A lone tryptophan, set in a loop near the N terminus, marks this site on a putative TetR-family transcriptional regulator from Actinomycetes. The design is a 63-residue helical minibinder.

Target sequence: MGRWTPNARGRLETAALELYDEHGYDQVTVTQIAECAGLTERTYFRHFADKREVLFGGSQLLHDHLVQRVTDAPPSAAPWAAVTAALSTAGDVFPADRESSRQRQRVITAHPGLLERELIKLASLSEALADALQRRGVPARTARLTADTAIAVFKAAFARWLETPEQPDFATLVREASEEQRAVVGG

Starting binder: MSEEELVELAVEIHKEMYGVDEDEPPKNKDELDDILDVLYDGYGIDVDEDYFYSLMYRYYKKR

Here is the predicted structure of the unmutated complex.
């Protein structure tokens, strides 16, 4: 490799996670993150709007991925089938290394402001999924309920995915969580 | 700095970063973003992103 190291965005994300996890979110500055990555504060702000957003790049990828999958679902798919099929593909956009996702979760859950941001992002995802369902002809009330339920299923599957070393895959966990949700409602 | 000078510098950064010949274009937007980051951090050069993407696209298209 030459003088210059590629993947500045990824290096900033890694540096931020390590520093936040080790020192606490409030104790770490953007300057420290940039220096840890071998970059400047200016380069940080080219990639991220503020100190929080370095933790939420994957949330945008997930959002765009799931909305597209619901949009592209077969025209005849029932609303629940469309969203659960989309959720089953969410693992395609997760980081390859589950440990980085566990590290992110530790940081977010340890800080109320970050947890609030995470919850707002999930609410926005729910709204976007409901909008995608409505564009497919699903009535608004049904679309909203379906999307909110999908988020509950996603959260349950994701929590288990973080707990397990490598198996089962995320699609299996979504299927299991969907079945459990049905049992809860029926019982 | 002229467009020609900016392109010459960007090409050299790309070569050094990825170990490629100067005829090989950046493979994707991520590689272009890496070059922009070096322009900012290594050289203090602040270039509009859309302008830079267009400039590099035009440069490699003609080669």
């Amino acid at each position: 490799m030459g003088r210059w190291t590629p993947n500045a965005r990824g290096r900033l994300e890694t540096a931020a996670l390590e520093l936040y996890d080790e020192h606490g979110y409030d104790q770490v500055t953007v300057t420290q993150i940039a220096e840890c990555a071998g970059l400047t504060e200016r380069t940080y702000f080219r990639h991220f709007a503020d100190k929080r957003e370095v933790l939420f790049g994957g949330s945008q990828l997930l959002h765009d991925h799931l909305v597209q999958r619901v949009t592209d679902a077969p025209p005849s798919a029932a609303p629940w089938a469309a969203v659960t099929a989309a959720l089953s593909t969410a693992g395609d956009v997760f980081p390859a290394d589950r440990e980085s996702s566990r590290q992110r979760q530790r940081v977010i859950t340890a800080h109320p402001g970050l947890l609030e941001r995470e919850l707002i992002k999930l609410a926005s995802l729910s709204e976007a999924l409901a909008d995608a369902l409505q564009r497919r002809g699903v009535p608004a009330r049904t679309a909203r309920l379906t999307a909110d339920t999908a988020i509950a299923v996603f959260k349950a599957a994701f929590a288990r995915w973080l707990e397990t070393p490598e198996q089962p895959d995320f699609a299996t966990l979504v299927r299991e969580a969907s079945e459990e949700q049905r049992a809860v409602v029926g019982g | 700095m002229s467009e020609e000078e900016l392109v010459e510098l960007a090409v050299e950064i790309h070569k050094e970063m990825y170990g490629v010949d100067e005829d090989e274009p950046p493979k994707n937007k991520d590689e272009l973003d890496d070059i922009l980051d070096v322009l900012y951090d290594g050289y203090g050069i602040d270039v509009d992103e859309d302008y830079f993407y267009s400039l590099m696209y035009r440069y490699y298209k003609k080669r």

Each trial mutates the incumbent, the best binder so far. All structures and binding effects here are computed, and only experiments could confirm them.

Problem: In binder helix 2, L36 rests against target R46 and Y43 against target W4. What does L36I/Y43E do?

Solution: Predicted affinity increases, and both mutations are kept. I36 still meets R46, while E43 only grazes target R3 and W4. Binder I13 now reaches W4, and binder E16 loses its hydrogen bond to it. Repacking around the tryptophan may help, but neither mutation can be credited alone.

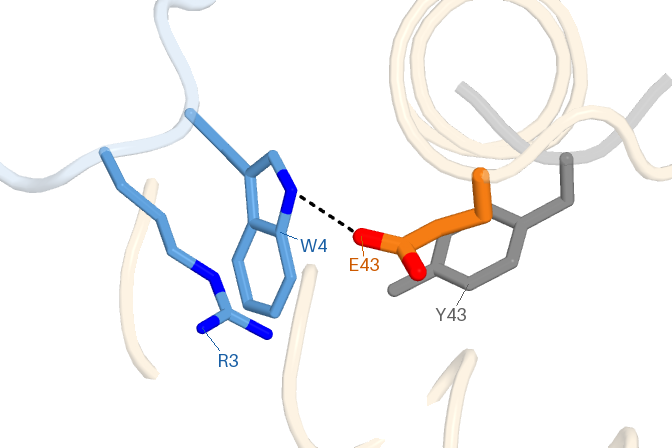
Y43E beside target R3 and W4, with the old side chain gray, the new one orange and target residues blue. Throughout, dashed lines are the polar contacts of just the one model drawn; some don't hold up in repeat predictions, and the text doesn't count them.

Problem: Binder E16 in helix 1 and V38 in helix 2 both touch target W4. How does E16D/V38E fare?

Solution: It is less likely to bind, by the model, so the incumbent stays. Both new residues hydrogen-bond to W4, D16 to its backbone. Those bonds may not repay the cost of stripping water from carboxylates beside the ring.

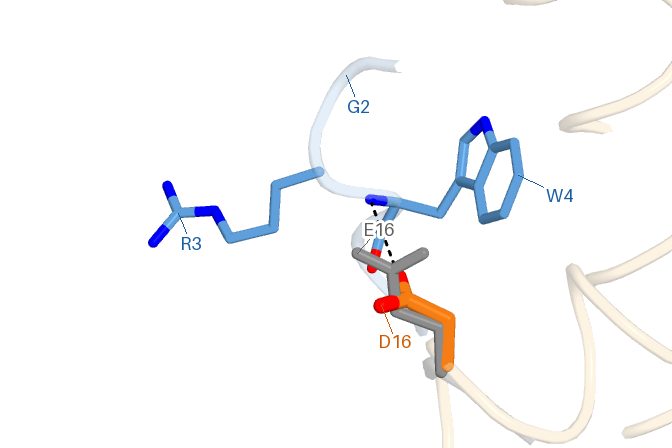
E16D with target G2, R3 and W4.

Problem: Binder Y40 lies against target R42, and E49 in helix 3 forms a salt bridge with target R46. What follows from Y40W/E49R?

Solution: Predicted affinity decreases, and the pair is dropped. W40 keeps the R42 contact and hydrogen-bonds to target T40, but R49 finds no lasting partner, and binder D33 also loses its bridge to R46. Reversing a charge near that arginine is a likely cost.

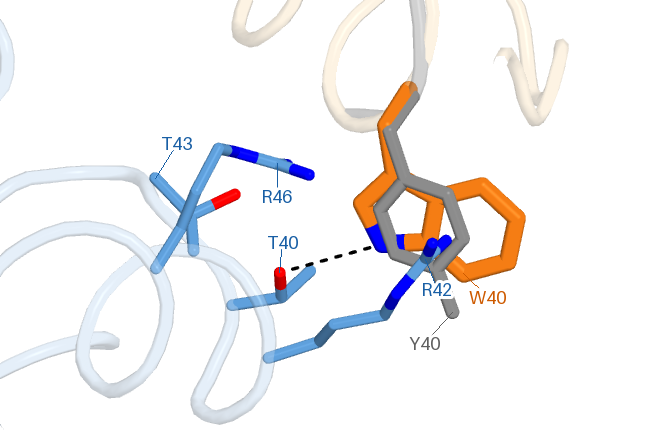
Y40W among target T40, R42, T43 and R46.

Problem: Binder Y18 touches target P6, while binder D33 pairs with the charge of target R46. What about Y18F/D33P?

Solution: The variant is far less likely to bind, by the model, and is discarded. It cannot be placed reliably on the target. Proline removes a charge and may distort helix 2, though the lost tyrosine hydroxyl could also matter.

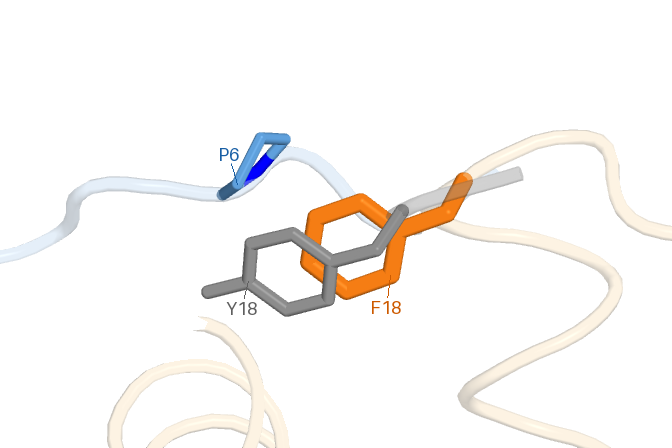
Y18F next to target P6.

Problem: Binder Y40 leans on target R42 from helix 2. What happens with Y40I?

Solution: Predicted affinity increases, making this the incumbent. I40 retains the R42 contact, while binder L9 and E43 settle against target W4. A compact aliphatic group apparently suffices beside the arginine and may let the binder seat better elsewhere.

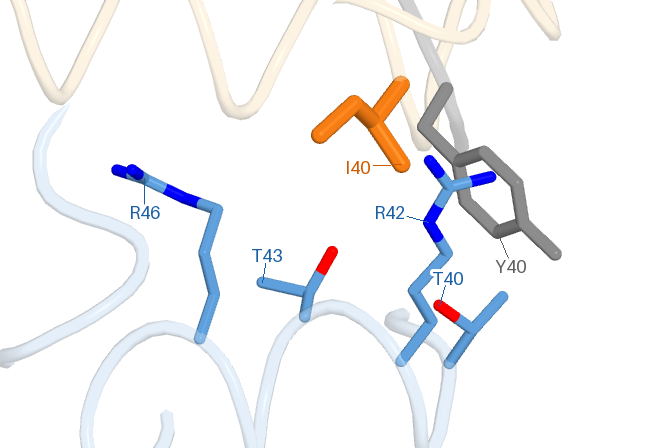
Y40I with target T40, R42, T43 and R46.

Problem: M17 in binder helix 1 contacts target W4 and P6. Does M17F change anything?

Solution: Predicted affinity is about the same, and M17 stays. F17 also reaches target T5, and the binder gains contacts with target H47 and R42 but loses some with R46. These changes may cancel.

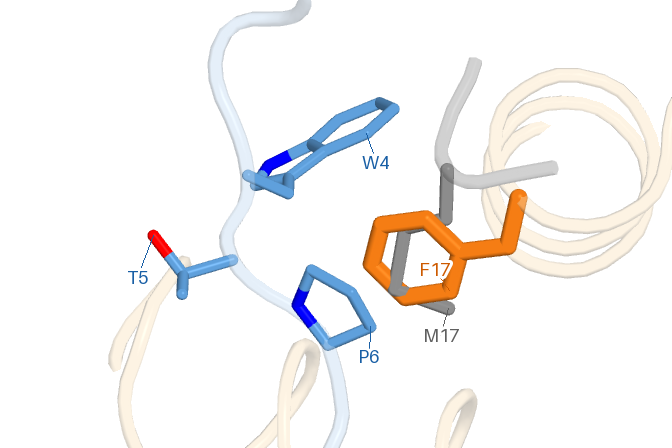
M17F alongside target W4, T5 and P6.

Problem: Binder E12 touches target W4, and binder E16 touches target M1 and W4. What is the effect of E12F/E16P?

Solution: Predicted affinity decreases sharply, so neither is kept. Both new residues meet W4, but binder L9 and E43 no longer nestle against it. Proline may disturb helix 1, and phenylalanine may crowd the tryptophan.

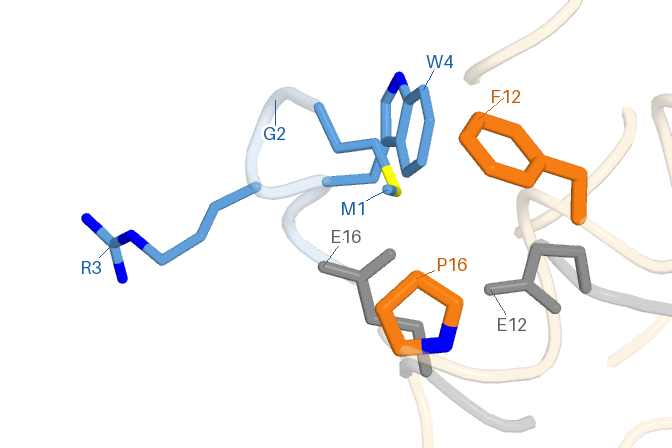
E12F/E16P near target M1, G2, R3 and W4.

Problem: Binder M17 lies on target W4 and P6. Binder E43 forms a salt bridge with target R3 and both touches and hydrogen-bonds to W4. How does M17Q/E43N compare?

Solution: Binding is less likely, by the model, and the incumbent stands. Q17 keeps methionine's partners, but the short, neutral N43 hardly reaches W4 and gives up the bridge and hydrogen bond. That loss is a plausible cause, as is added polarity at position 17.

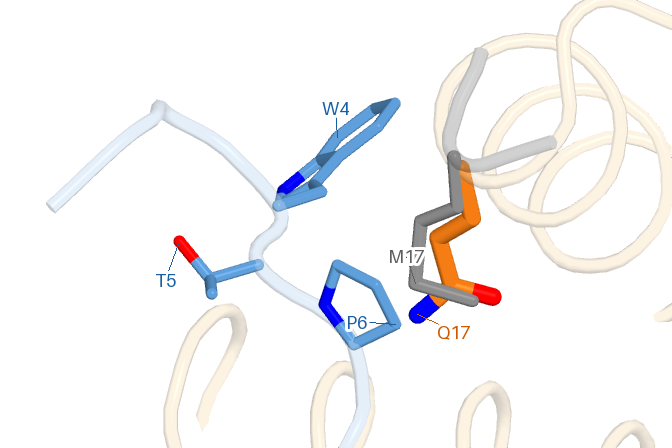
M17Q beside target W4, T5 and P6.

Problem: D34 in binder helix 2 touches target P6 and hydrogen-bonds to the backbone of target N7. What does D34N bring?

Solution: Predicted affinity decreases, and D34 remains. N34 keeps the same contacts, and binder V47 adds a backbone hydrogen bond to target R42, so contacts do not explain the result. Negative charge may simply suit this arginine-rich site.

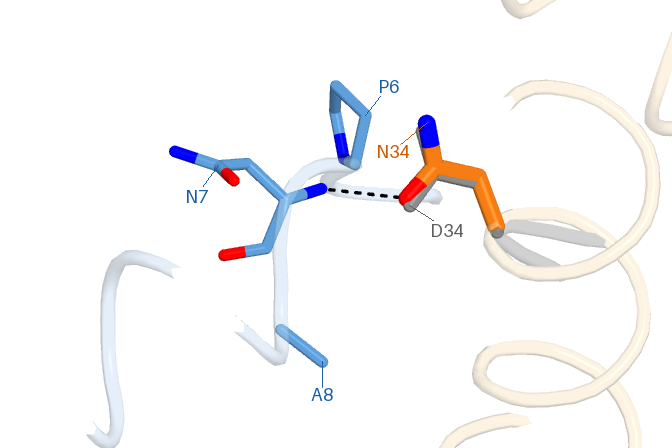
D34N with target P6, N7 and A8.

Problem: Binder E12 contacts target W4. In helix 2, D41 touches target L39 and T40 and hydrogen-bonds to T40, its backbone and T43. How does E12A/D41E do?

Solution: This variant is more likely to bind, by the model, and becomes the incumbent. A12 still meets W4, while E41 preserves the hydrogen bonds and also rests against T43. Glutamate's reach may help, as may alanine's small size and preference for helices.

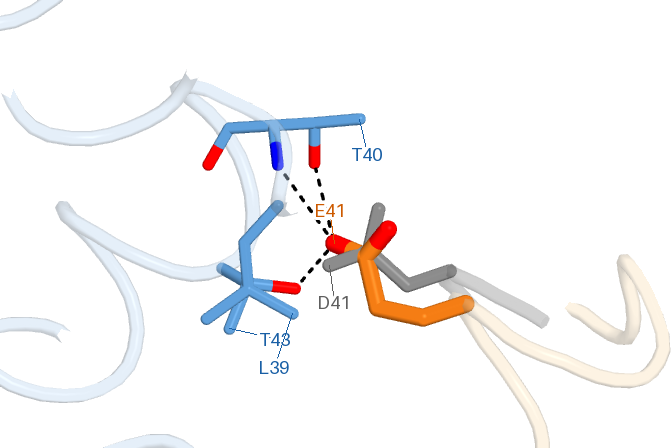
D41E facing target L39, T40 and T43.

Problem: In binder helix 1, I13 touches target W4, and M17 touches W4 and P6. What comes of I13L/M17L?

Solution: A large decrease in predicted affinity rules the pair out. L17 keeps its partners, but the binder shifts: L9, A12 and L13 lose contact with W4, and E43 loses its hydrogen bond there. Shape seems to matter even among similarly hydrophobic residues.

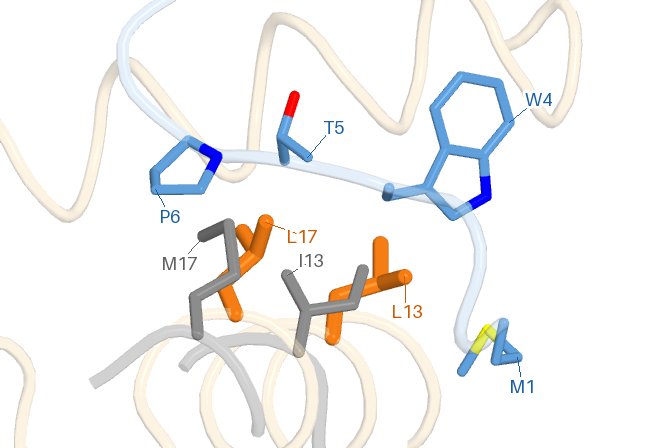
I13L/M17L with target M1, W4, T5 and P6.

Problem: Binder A12 sits against target W4. What does A12Y do?

Solution: The model makes binding less likely, so alanine stays. Y12 touches W4 and binder Y18 meets target P6, but binder L9 and E43 lose their hold on W4. The added ring probably crowds the tryptophan away from those partners.

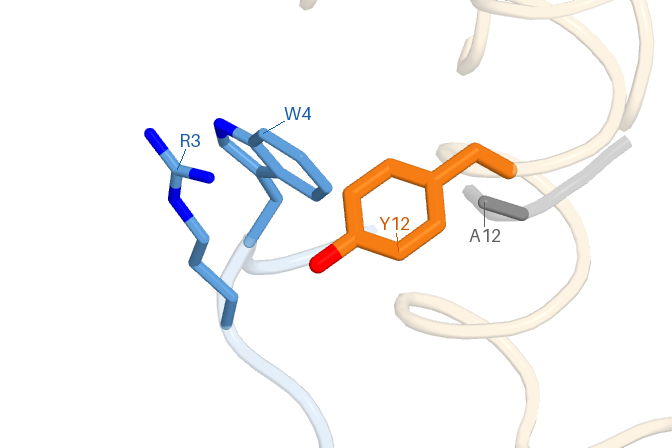
A12Y near target R3 and W4.

Problem: Binder I13 contacts target W4, while binder E41 touches target L39 and hydrogen-bonds to T40 and T43. What happens with I13N/E41L?

Solution: Binding becomes far less likely, by the model, and the incumbent is unchanged. No dependable complex emerges. The pair puts a polar group at a hydrophobic contact and a hydrocarbon where hydrogen bonds are needed, and either could be responsible.

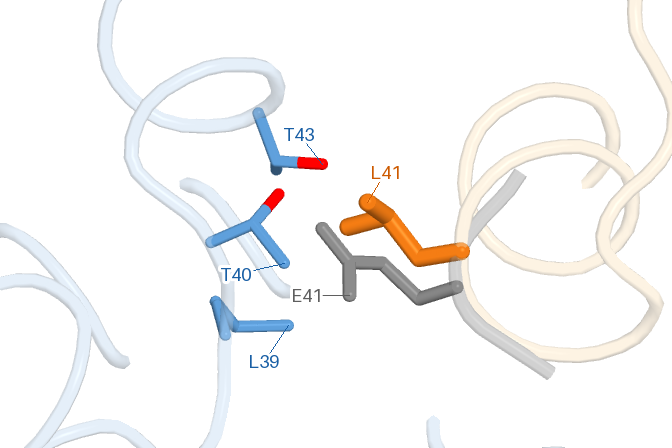
E41L, overlaid on the earlier design's pose, with target L39, T40 and T43.

Problem: Binder M17 touches target W4 and P6, whereas Y57 in helix 3 has no consistent target contact. How does M17V/Y57F fare?

Solution: Predicted affinity increases, and both mutations carry forward. V17 keeps the same partners, F57 stays off the target, and binder D34 loses its contact with P6. The contacts offer no clear explanation, and the trial does not separate the mutations.

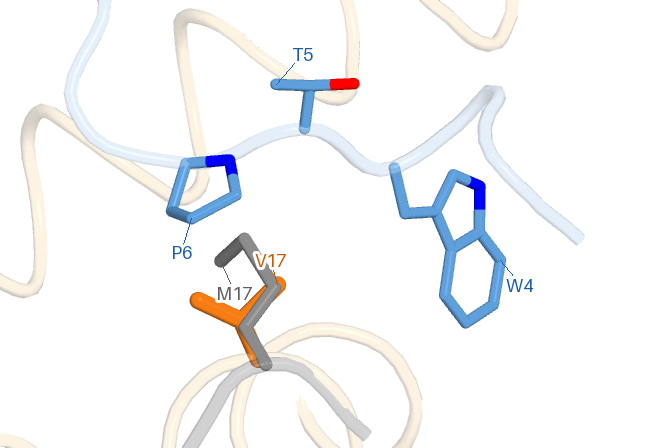
M17V next to target W4, T5 and P6.

Problem: Binder I36 rests on target R46, and binder E41 engages target L39, T40 and T43. What if I36L/E41D restores the starting residues?

Solution: Predicted affinity decreases steeply, so I36 and E41 stay. L36 still touches R46, though binder D33 no longer lies against it. D41 keeps its side-chain hydrogen bonds but loses the bond to the T40 backbone and the close fit against T43. Shorter reach may contribute, despite new binder contacts with target P6 and R42.

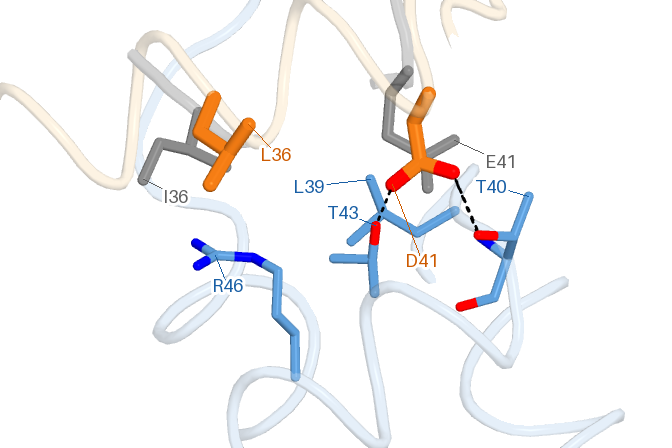
I36L/E41D among target L39, T40, T43 and R46.

Problem: D37 in binder helix 2 touches target A8 and H47, hydrogen-bonds to H47 and forms a salt bridge with target R46. What does D37E do?

Solution: By the model, the variant is much less likely to bind, and D37 is retained. The binder's placement becomes uncertain. Since charge is unchanged, the extra methylene probably pushes the carboxylate out of a snug position.

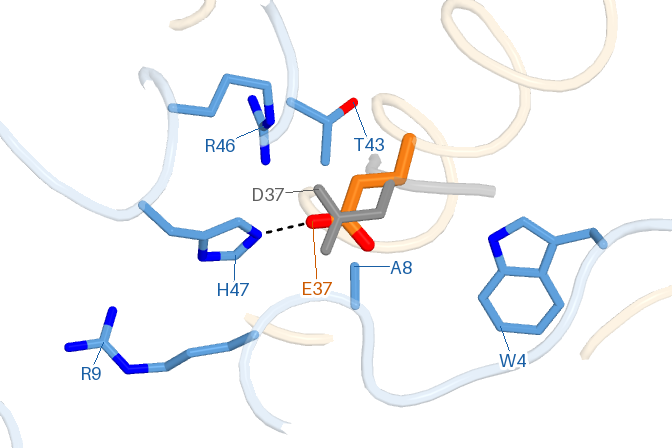
D37E with target W4, A8, R9, T43, R46 and H47.

The best design carries E12A/M17V/L36I/Y40I/D41E/Y43E/Y57F. Its interface is confidently modelled, and its predicted affinity is far above that of the start.

Final binder: MSEEELVELAVAIHKEVYGVDEDEPPKNKDELDDIIDVLIEGEGIDVDEDYFYSLMFRYYKKR

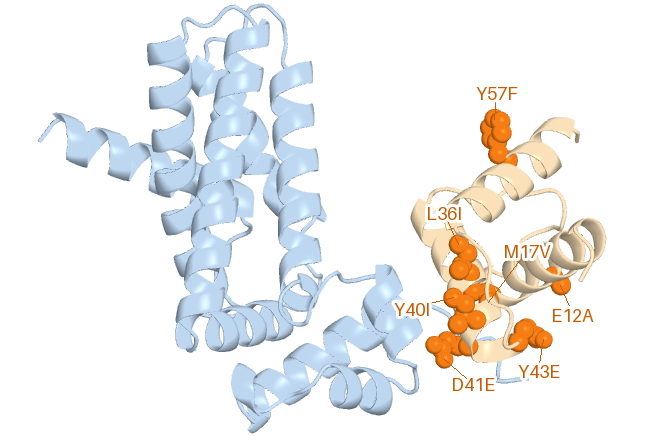
The final complex, with the target pale blue, the binder pale orange and side chains that differ from the start as orange spheres.

The predictions favor a close, largely aliphatic cradle for target W4, formed by binder L9, A12, I13, V17 and V38. Binder E16 also touches that tryptophan, and E43 hydrogen-bonds to it while pairing with target R3.

They also favor acids facing the other arginines: binder D33, D37 and E49 at target R46, and binder D46 at target R42, with I36 and I40 providing nonpolar contact. Acid length appears to matter. Binder position 37 prefers aspartate, while the best designs use glutamate at 41 to reach target T40 and T43. At binder position 34, by the backbone of target N7, aspartate is preferred to asparagine.

The predictions argue against a bulky ring at binder position 12. Judging from paired mutations, they also disfavor proline in the interface helices, replacing I13, adding polar groups at 17 or 38, and removing or reversing the interface's negative charges.